# Fitting a Nanobody to a Mixed Surface on Sulfite Reductase

A protein surface that mixes exposed hydrophobic side chains with charged and polar groups poses a double problem: a binder must cover the former without depriving the latter of partners. The assimilatory sulfite reductase (NADPH) from Bacteroidota presented such a site to a nanobody.

Target sequence: MNLNSFKVGDSVKTGLTSQFLADYPLDTDYDFYIHKNNNFRLPAEDADIILIGPGTGIAPFRSFLAQRDATGAEGENWLFFGEQHFAFDFYYQTEIQEWLSTGVLTKLSTAFSRDQERKIYVQDRIKENASQFNEWLENGASIYICGQKDPMSKDVENTIIEVIASQRNISVEKAKEVLDQLEEQGKYQKDVY

Starting nanobody: QVQLQESGGGLVQPGGSLRLSCSASGSDVFILVAGWYRQALGKQRELVANIGWEGGTQYIDSVKGRFTISRDNAKNMVYLQMNSLKPEDTAVYFCNALAEGEDIDEGAQLYWGQGTQVTVSS

Structure prediction before any mutation:
Amino acid sequence: MNLNSFKVGDSVKTGLTSQFLADYPLDTDYDFYIHKNNNFRLPAEDADIILIGPGTGIAPFRSFLAQRDATGAEGENWLFFGEQHFAFDFYYQTEIQEWLSTGVLTKLSTAFSRDQERKIYVQDRIKENASQFNEWLENGASIYICGQKDPMSKDVENTIIEVIASQRNISVEKAKEVLDQLEEQGKYQKDVY
Amino acid sequence: QVQLQESGGGLVQPGGSLRLSCSASGSDVFILVAGWYRQALGKQRELVANIGWEGGTQYIDSVKGRFTISRDNAKNMVYLQMNSLKPEDTAVYFCNALAEGEDIDEGAQLYWGQGTQVTVSS
């Protein structure tokens, strides 16, 4: 049974952003989505990306995924999402399900707590996926973090450094150098507040 | 691997009620979002209702006030209480879940049940 062809609501496909991208040339639409932070940009269409956006940080990544879907980008997309209760727009849940179904979203790692006494953070999921996470980085993936600057982005960054160190059998200091080099190459980008 | 099984469908008169159940089985199952979809003969499958892990719910307009989705996290059960049923509610109803299972390397996955028939007819 092909489950990726179900209908949600009237003609809601992916929301306004996706329809806007479909109606306009890519180059024009891309210019309108560039942040004031000139370093927060999608890479080449064939590059893999890791998107880390707990809470409200998912919003720019919804736009990233919609754009890559609209242009037929071949790069794989791995989303880390969670820490937000299911109070955000119903369309985000439906879009995520459709992207998993069609393969636009290659992998979804979620950080939702099973009970209220123990909170699960996106960096916990990064640790649990350390081998595959490092494999994506070694294959050239770019990392994007969006959301709370402190403590979320710092805790995520420290976890990425620990993953690189453990998976490559190098010191924490050398792993930090690896991440610094990724940042200089534009393969590690943050939009945090 | 997570498996979903629906039950509770059947034949009911207009204005009647049915309660659908969806059982999620598997090792270490964690349902993030569960929902009910329906497909009438000759039509596309459509969303009916969703429910998140902490109980937030959403419904399509045609069932608001008549249908109630709920879940029991301890039993990995999802329910759809359908009241004031109308002939246009006749369809196969499918349980759907975005869930994590035992294999951490797969992440969250989308699962579907086999469906249960609901027929509203005098």

All structures and outcomes were computed, and none was confirmed by experiment. Each mutant was compared with the parent sequence, the best design up to that point. Numbering is sequential along each chain rather than by an antibody scheme, and residues belong to the nanobody unless marked as the target's.

## Mutant 1

Replacing Phe30 and Glu100, both with Tyr, made predicted affinity fall steeply. In the parent, Phe30 of CDR1 lay against target Phe112 and Arg114, while Glu100 of CDR3 hydrogen-bonded to target Thr110. The mutant could not be placed reliably, so its contacts offered no explanation.

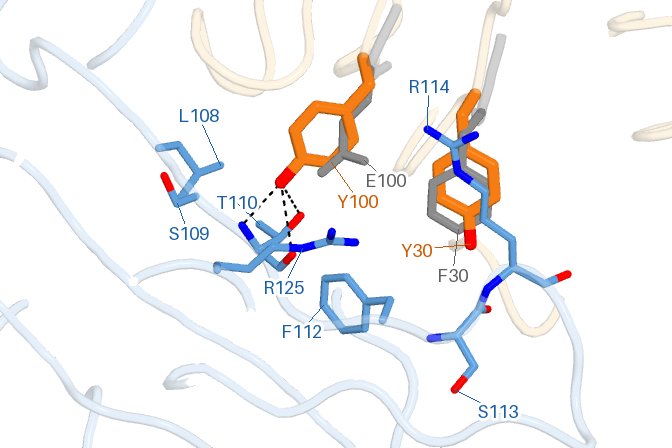
Phe30 to Tyr and Glu100 to Tyr near target Thr110, Phe112 and Arg114, with old side chains gray, new ones orange and target residues blue. Throughout, dashed lines are the polar contacts of just the one model drawn; the discussion ignores those that don't recur across predictions.

## Mutant 2

With Asp28 to Ile and Gly56 to Glu, predicted affinity rose. Position 28 in CDR1 gave up a salt bridge and a backbone hydrogen bond to target Arg114, while position 56 in CDR2 gained packing against target Phe88. The salt bridge was evidently dispensable, although neither replacement could be credited alone. Both were carried forward.

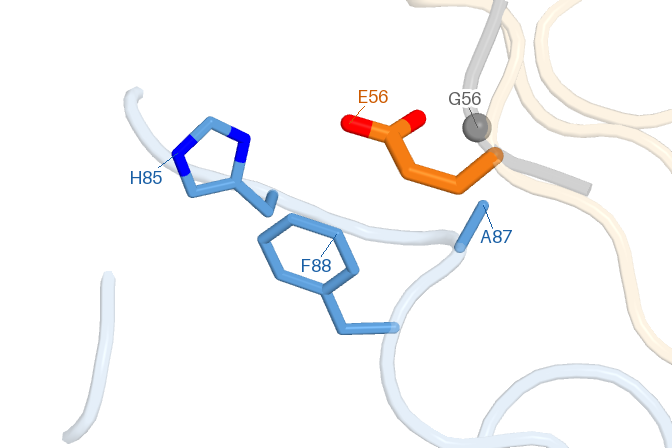
Gly56 to Glu beside target His85, Ala87 and Phe88.

## Mutant 3

Predicted affinity fell sharply after Trp53 to Gln and Leu98 to Tyr. Trp53 in CDR2 had grazed target Gln84, Phe86, Phe112 and Ser113, and Leu98 in CDR3 had rested on target Leu108. No dependable complex emerged. Either shrinking the first side chain or enlarging the second might have spoiled the fit.

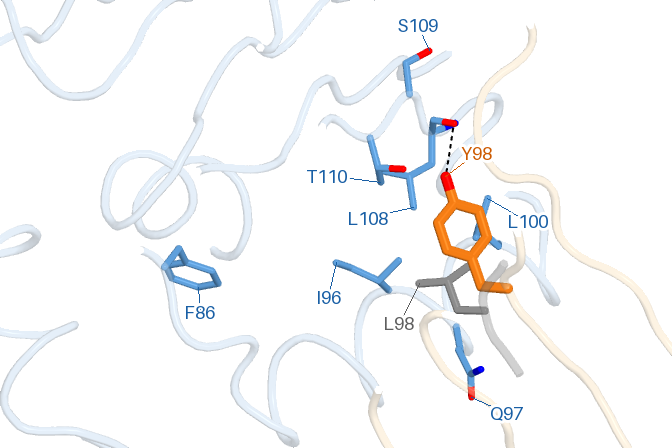
Leu98 to Tyr near target Ile96, Leu100 and Leu108.

## Mutant 4

Glu56 to Val with Leu110 to His caused a large fall in predicted affinity. Val56 met target Ala87 instead of Phe88, and His110 in CDR3 kept the contact with target Gln97 while adding target Leu100. Elsewhere, Trp53 reached target Ser113, but Phe30 left target Phe112. Burying a polar imidazole in place of leucine may have cost more than the new contacts returned.

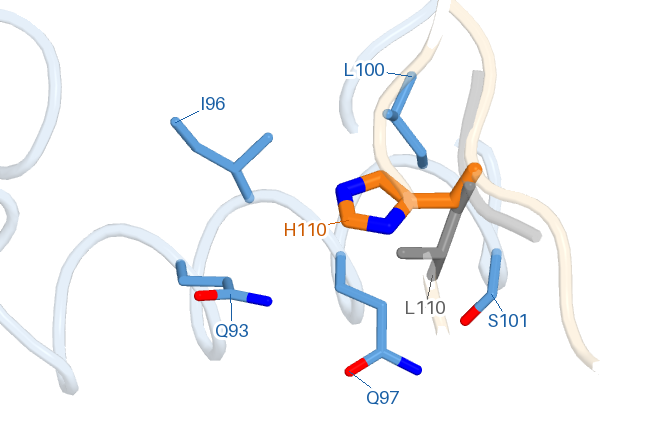
Leu110 to His beside target Gln97 and Leu100.

## Mutant 5

Glu56 to Asp and Gln58 to Leu together lowered predicted affinity. The shorter Asp56 only brushed target Ala87 and Phe88. Leu58 in CDR2 still covered target Phe90 but lacked the amide that had hydrogen-bonded to the backbone of target Phe88 and Phe90. These losses may explain why the nanobody shifted.

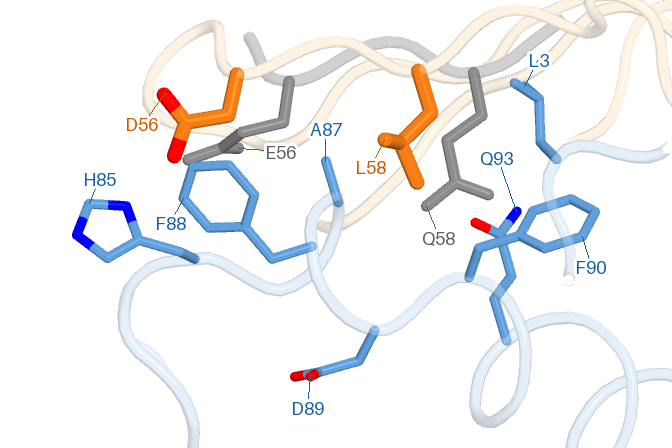
Glu56 to Asp and Gln58 to Leu near target Ala87, Phe88 and Phe90.

## Mutant 6

Leu32 to Ile raised predicted affinity and entered the parent sequence. Both isomers sat against target Thr110 and Phe112, but isoleucine branches closer to the backbone and perhaps seated CDR1 better. Trp53 also gained contact with target Ser113, while Gln58 lost its hydrogen bond to the backbone of target Phe90.

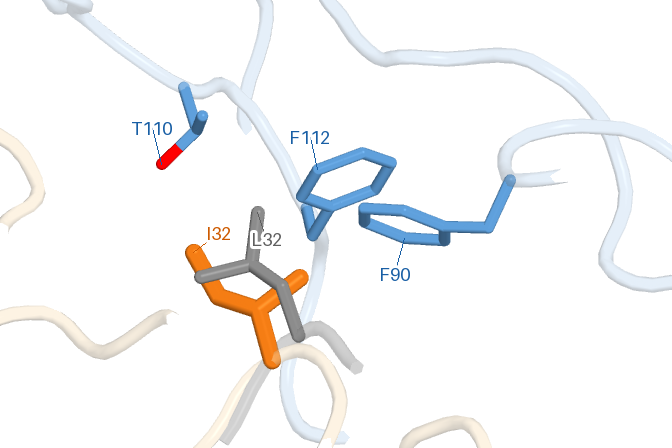
Leu32 to Ile with target Phe90, Thr110 and Phe112.

## Mutant 7

After Leu98 to Phe and Ala108 to Gly, predicted affinity fell greatly. Both original residues had touched target Leu108, and Ala108 had also formed a backbone-to-backbone hydrogen bond with it. The mutant's placement was uncertain. Crowding by the ring and added flexibility from glycine were both plausible causes.

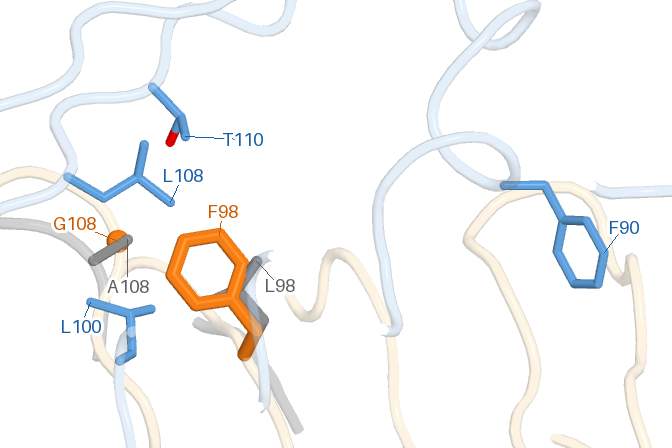
Leu98 to Phe and Ala108 to Gly near target Leu100, Leu108 and Thr110.

## Mutant 8

Glu100 to Gln produced a steep fall in predicted affinity. In this parent, the carboxylate formed a hydrogen bond to target Thr110 and a salt bridge to target Arg125. The neutral amide merely skimmed that threonine, and contacts gained by Phe30, Glu56 and Gln58 did not compensate. Since the two side chains are similar in size, charge was probably what mattered.

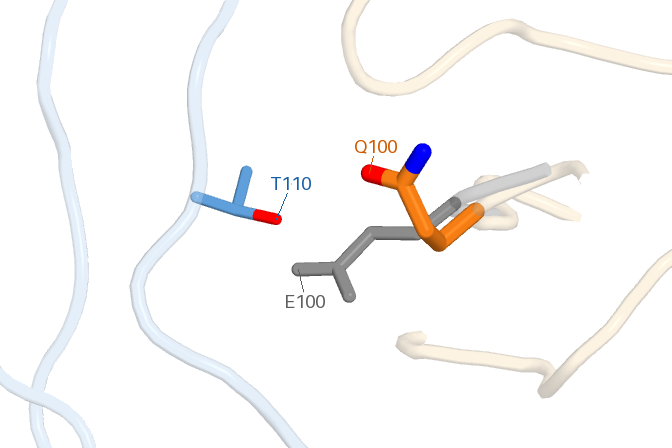
Glu100 to Gln beside target Thr110, with the parent laid onto the mutant's pose.

## Mutant 9

Leu98 to Asn and Glu106 to Asn sent predicted affinity far below the parent's. No reliable arrangement was found. Glu106 in CDR3 had scarcely reached target Lys107, so the likelier cause was the loss of a hydrophobic partner for target Leu108.

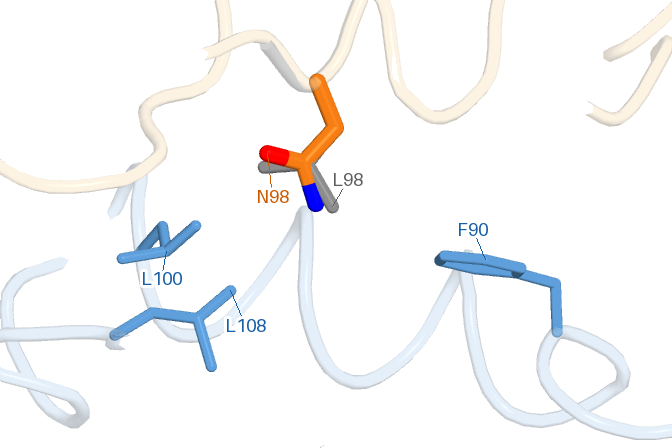
Leu98 to Asn, laid onto the parent's pose, near target Phe90, Leu100 and Leu108.

## Mutant 10

Predicted affinity fell heavily with Leu98 to Tyr and Ala108 to Arg. Two aliphatic side chains adjoining target Leu108 had become larger and more polar. They may have overfilled the space, but there was no trustworthy structure to show it.

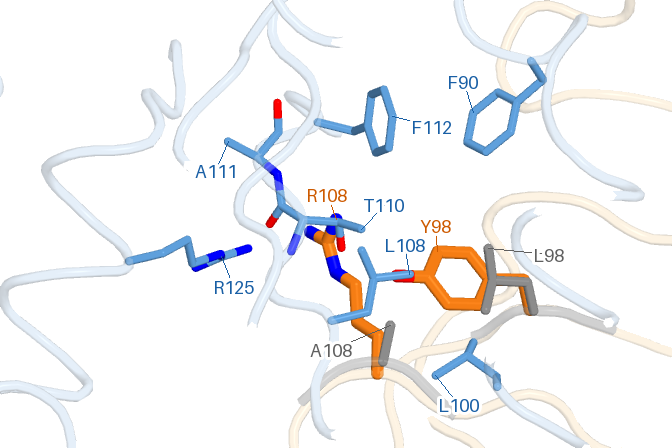
Leu98 to Tyr and Ala108 to Arg, laid onto the parent's pose, near target Leu108, Thr110 and Arg125.

## Mutant 11

Val33 to Ala with Leu98 to Glu brought a large fall in predicted affinity and left the binding geometry unresolved. Val33 in CDR1 had leaned on target Gln93. Trimming it could have removed packing, while glutamate would have put a charge beside the hydrophobic target Leu108.

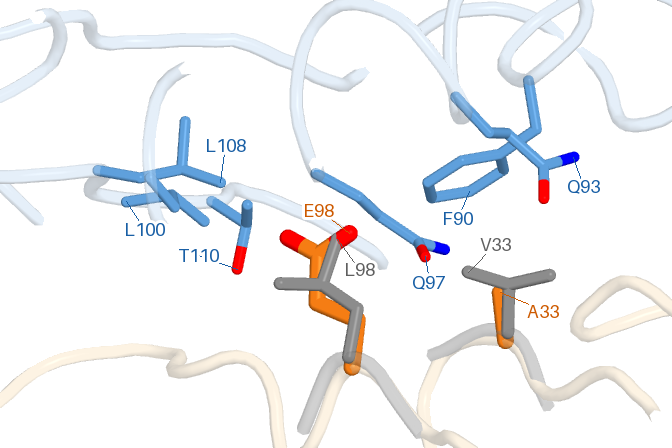
Val33 to Ala and Leu98 to Glu, laid onto the parent's pose, near target Gln93 and Leu108.

## Mutant 12

Following Phe30 to Tyr and Glu54 to Val, predicted affinity fell. Packing against target Phe112 and Arg114 gave way to glancing contacts between Tyr30 and target Thr110 and Phe112. Position 54 in CDR2, without a steady partner in this parent, now grazed target Ala87. The nanobody moved and Glu100 lost its salt bridge to target Arg125, which plausibly contributed to the fall.

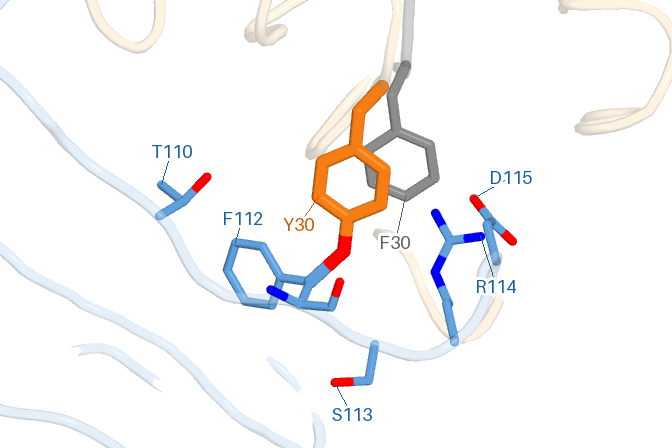
Phe30 to Tyr beside target Thr110, Phe112 and Arg114.

## Mutant 13

Glu56 to Gly and Glu102 to Leu left predicted affinity essentially unchanged, and the parent was retained. Glu56 had by now only a faint contact with target Phe86, which glycine lost, and position 102 in CDR3 had no steady partner in either form. Neither glutamate appeared essential here.

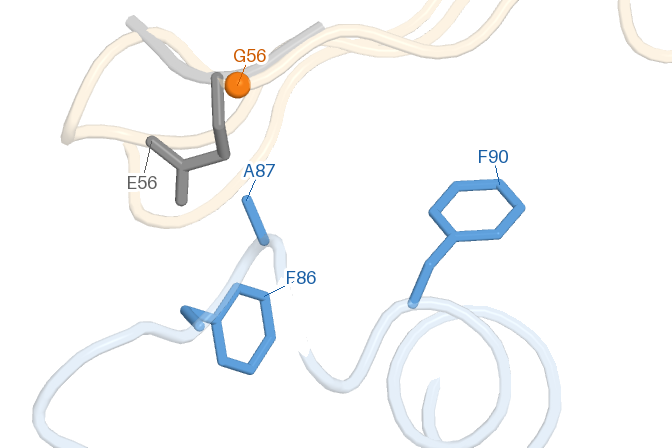
Glu56 to Gly near target Phe86, Ala87 and Phe90.

## Mutant 14

Gly107 to Asn lowered predicted affinity. Where this CDR3 glycine had lightly touched target Lys107 and Leu108, asparagine packed against both and hydrogen-bonded to target Ser109. Arg45 also reached target Met1. However, Asp105 lost its backbone hydrogen bond to target Lys107 and Trp53 left target Phe112, losses that may have outweighed the gains.

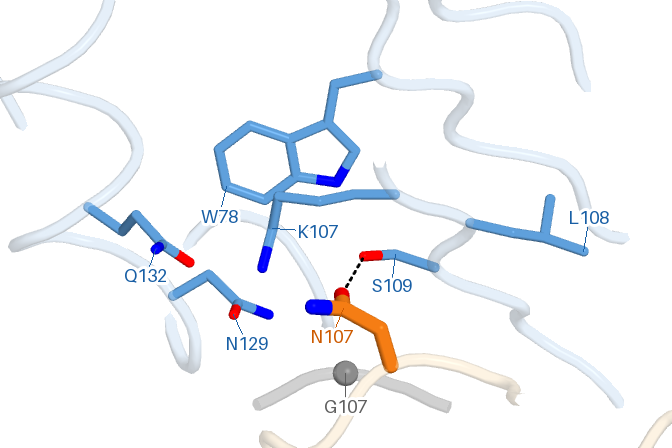
Gly107 to Asn beside target Lys107, Leu108 and Ser109.

## Mutant 15

Predicted affinity rose with Gln58 to Phe and Ala108 to Val, and both were kept. Gln58 had no steady contact in this parent, whereas Phe58 met the aromatic target Phe90. Val108 preserved the backbone hydrogen bond and packing with target Leu108 and extended to target Thr110, although Glu100 lost its hydrogen bond to that threonine. Added hydrophobic burial at either site could explain the gain.

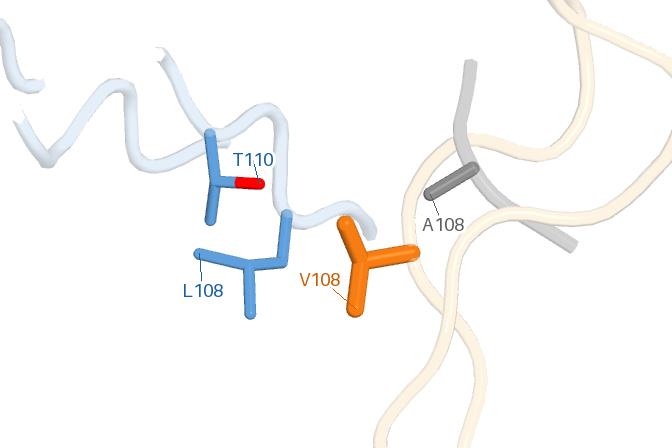
Ala108 to Val with target Leu108 and Thr110.

## Mutant 16

With Glu54 to Asp, predicted affinity held about level, and the parent stayed in place. The shorter acid kept the hydrogen bond that Glu54 now made to target His85 but lost the accompanying packing. New contacts of Phe30 with target Phe112 and Trp53 with target Gln84 may have offset this.

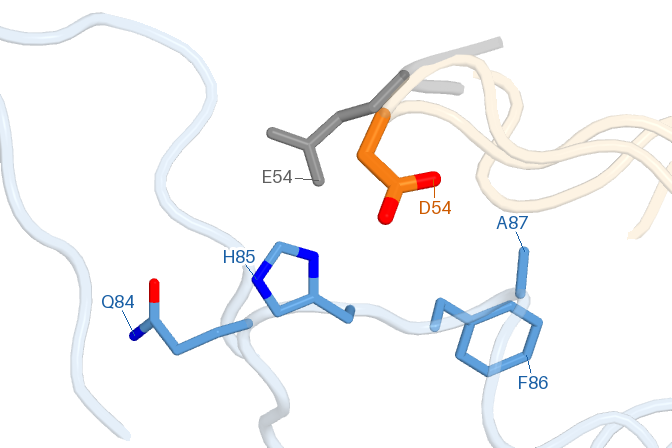
Glu54 to Asp near target Gln84, His85 and Phe86.

## What the target wants from a binder

The best design was mutant 15, which carried Asp28 to Ile, Leu32 to Ile, Gly56 to Glu, Gln58 to Phe and Ala108 to Val. Its predicted affinity stood far above the starting nanobody's, and its interface was modelled with moderate confidence.

Final sequence: QVQLQESGGGLVQPGGSLRLSCSASGSIVFIIVAGWYRQALGKQRELVANIGWEGETFYIDSVKGRFTISRDNAKNMVYLQMNSLKPEDTAVYFCNALAEGEDIDEGVQLYWGQGTQVTVSS

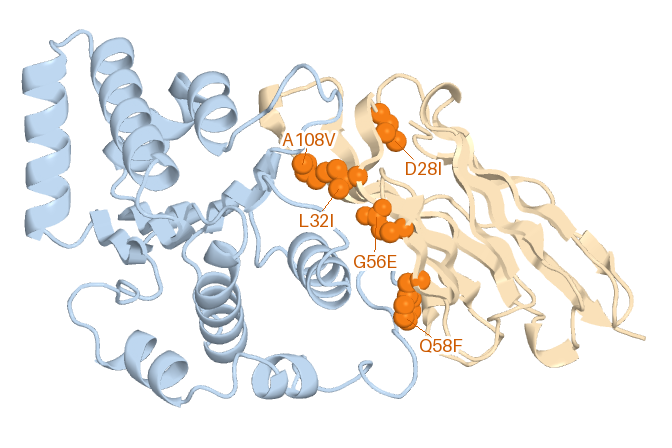
The final complex, with the target pale blue, the nanobody pale orange and side chains that differ from the start as orange spheres.

The predictions favored compact aliphatic side chains along target Leu108, Thr110 and Phe112, supplied by Leu98, Val108 and Ile32, with Phe58 covering target Phe90. Among the gains, only that from Ile32 was isolated. Phe30 and Trp53 added aromatic packing around target Arg114.

Among polar contacts, they favored a negative charge at position 100 facing target Arg125, backbone hydrogen bonds from CDR3 to target Lys107 and Leu108, and either acid at position 54 beside target His85.

They disfavored neutralizing Glu100, enlarging Gly107 to Asn, and the pairs containing Tyr30 or His110. Every aromatic, polar or charged substitute tried for Leu98 accompanied a large predicted loss, although each came with a second replacement.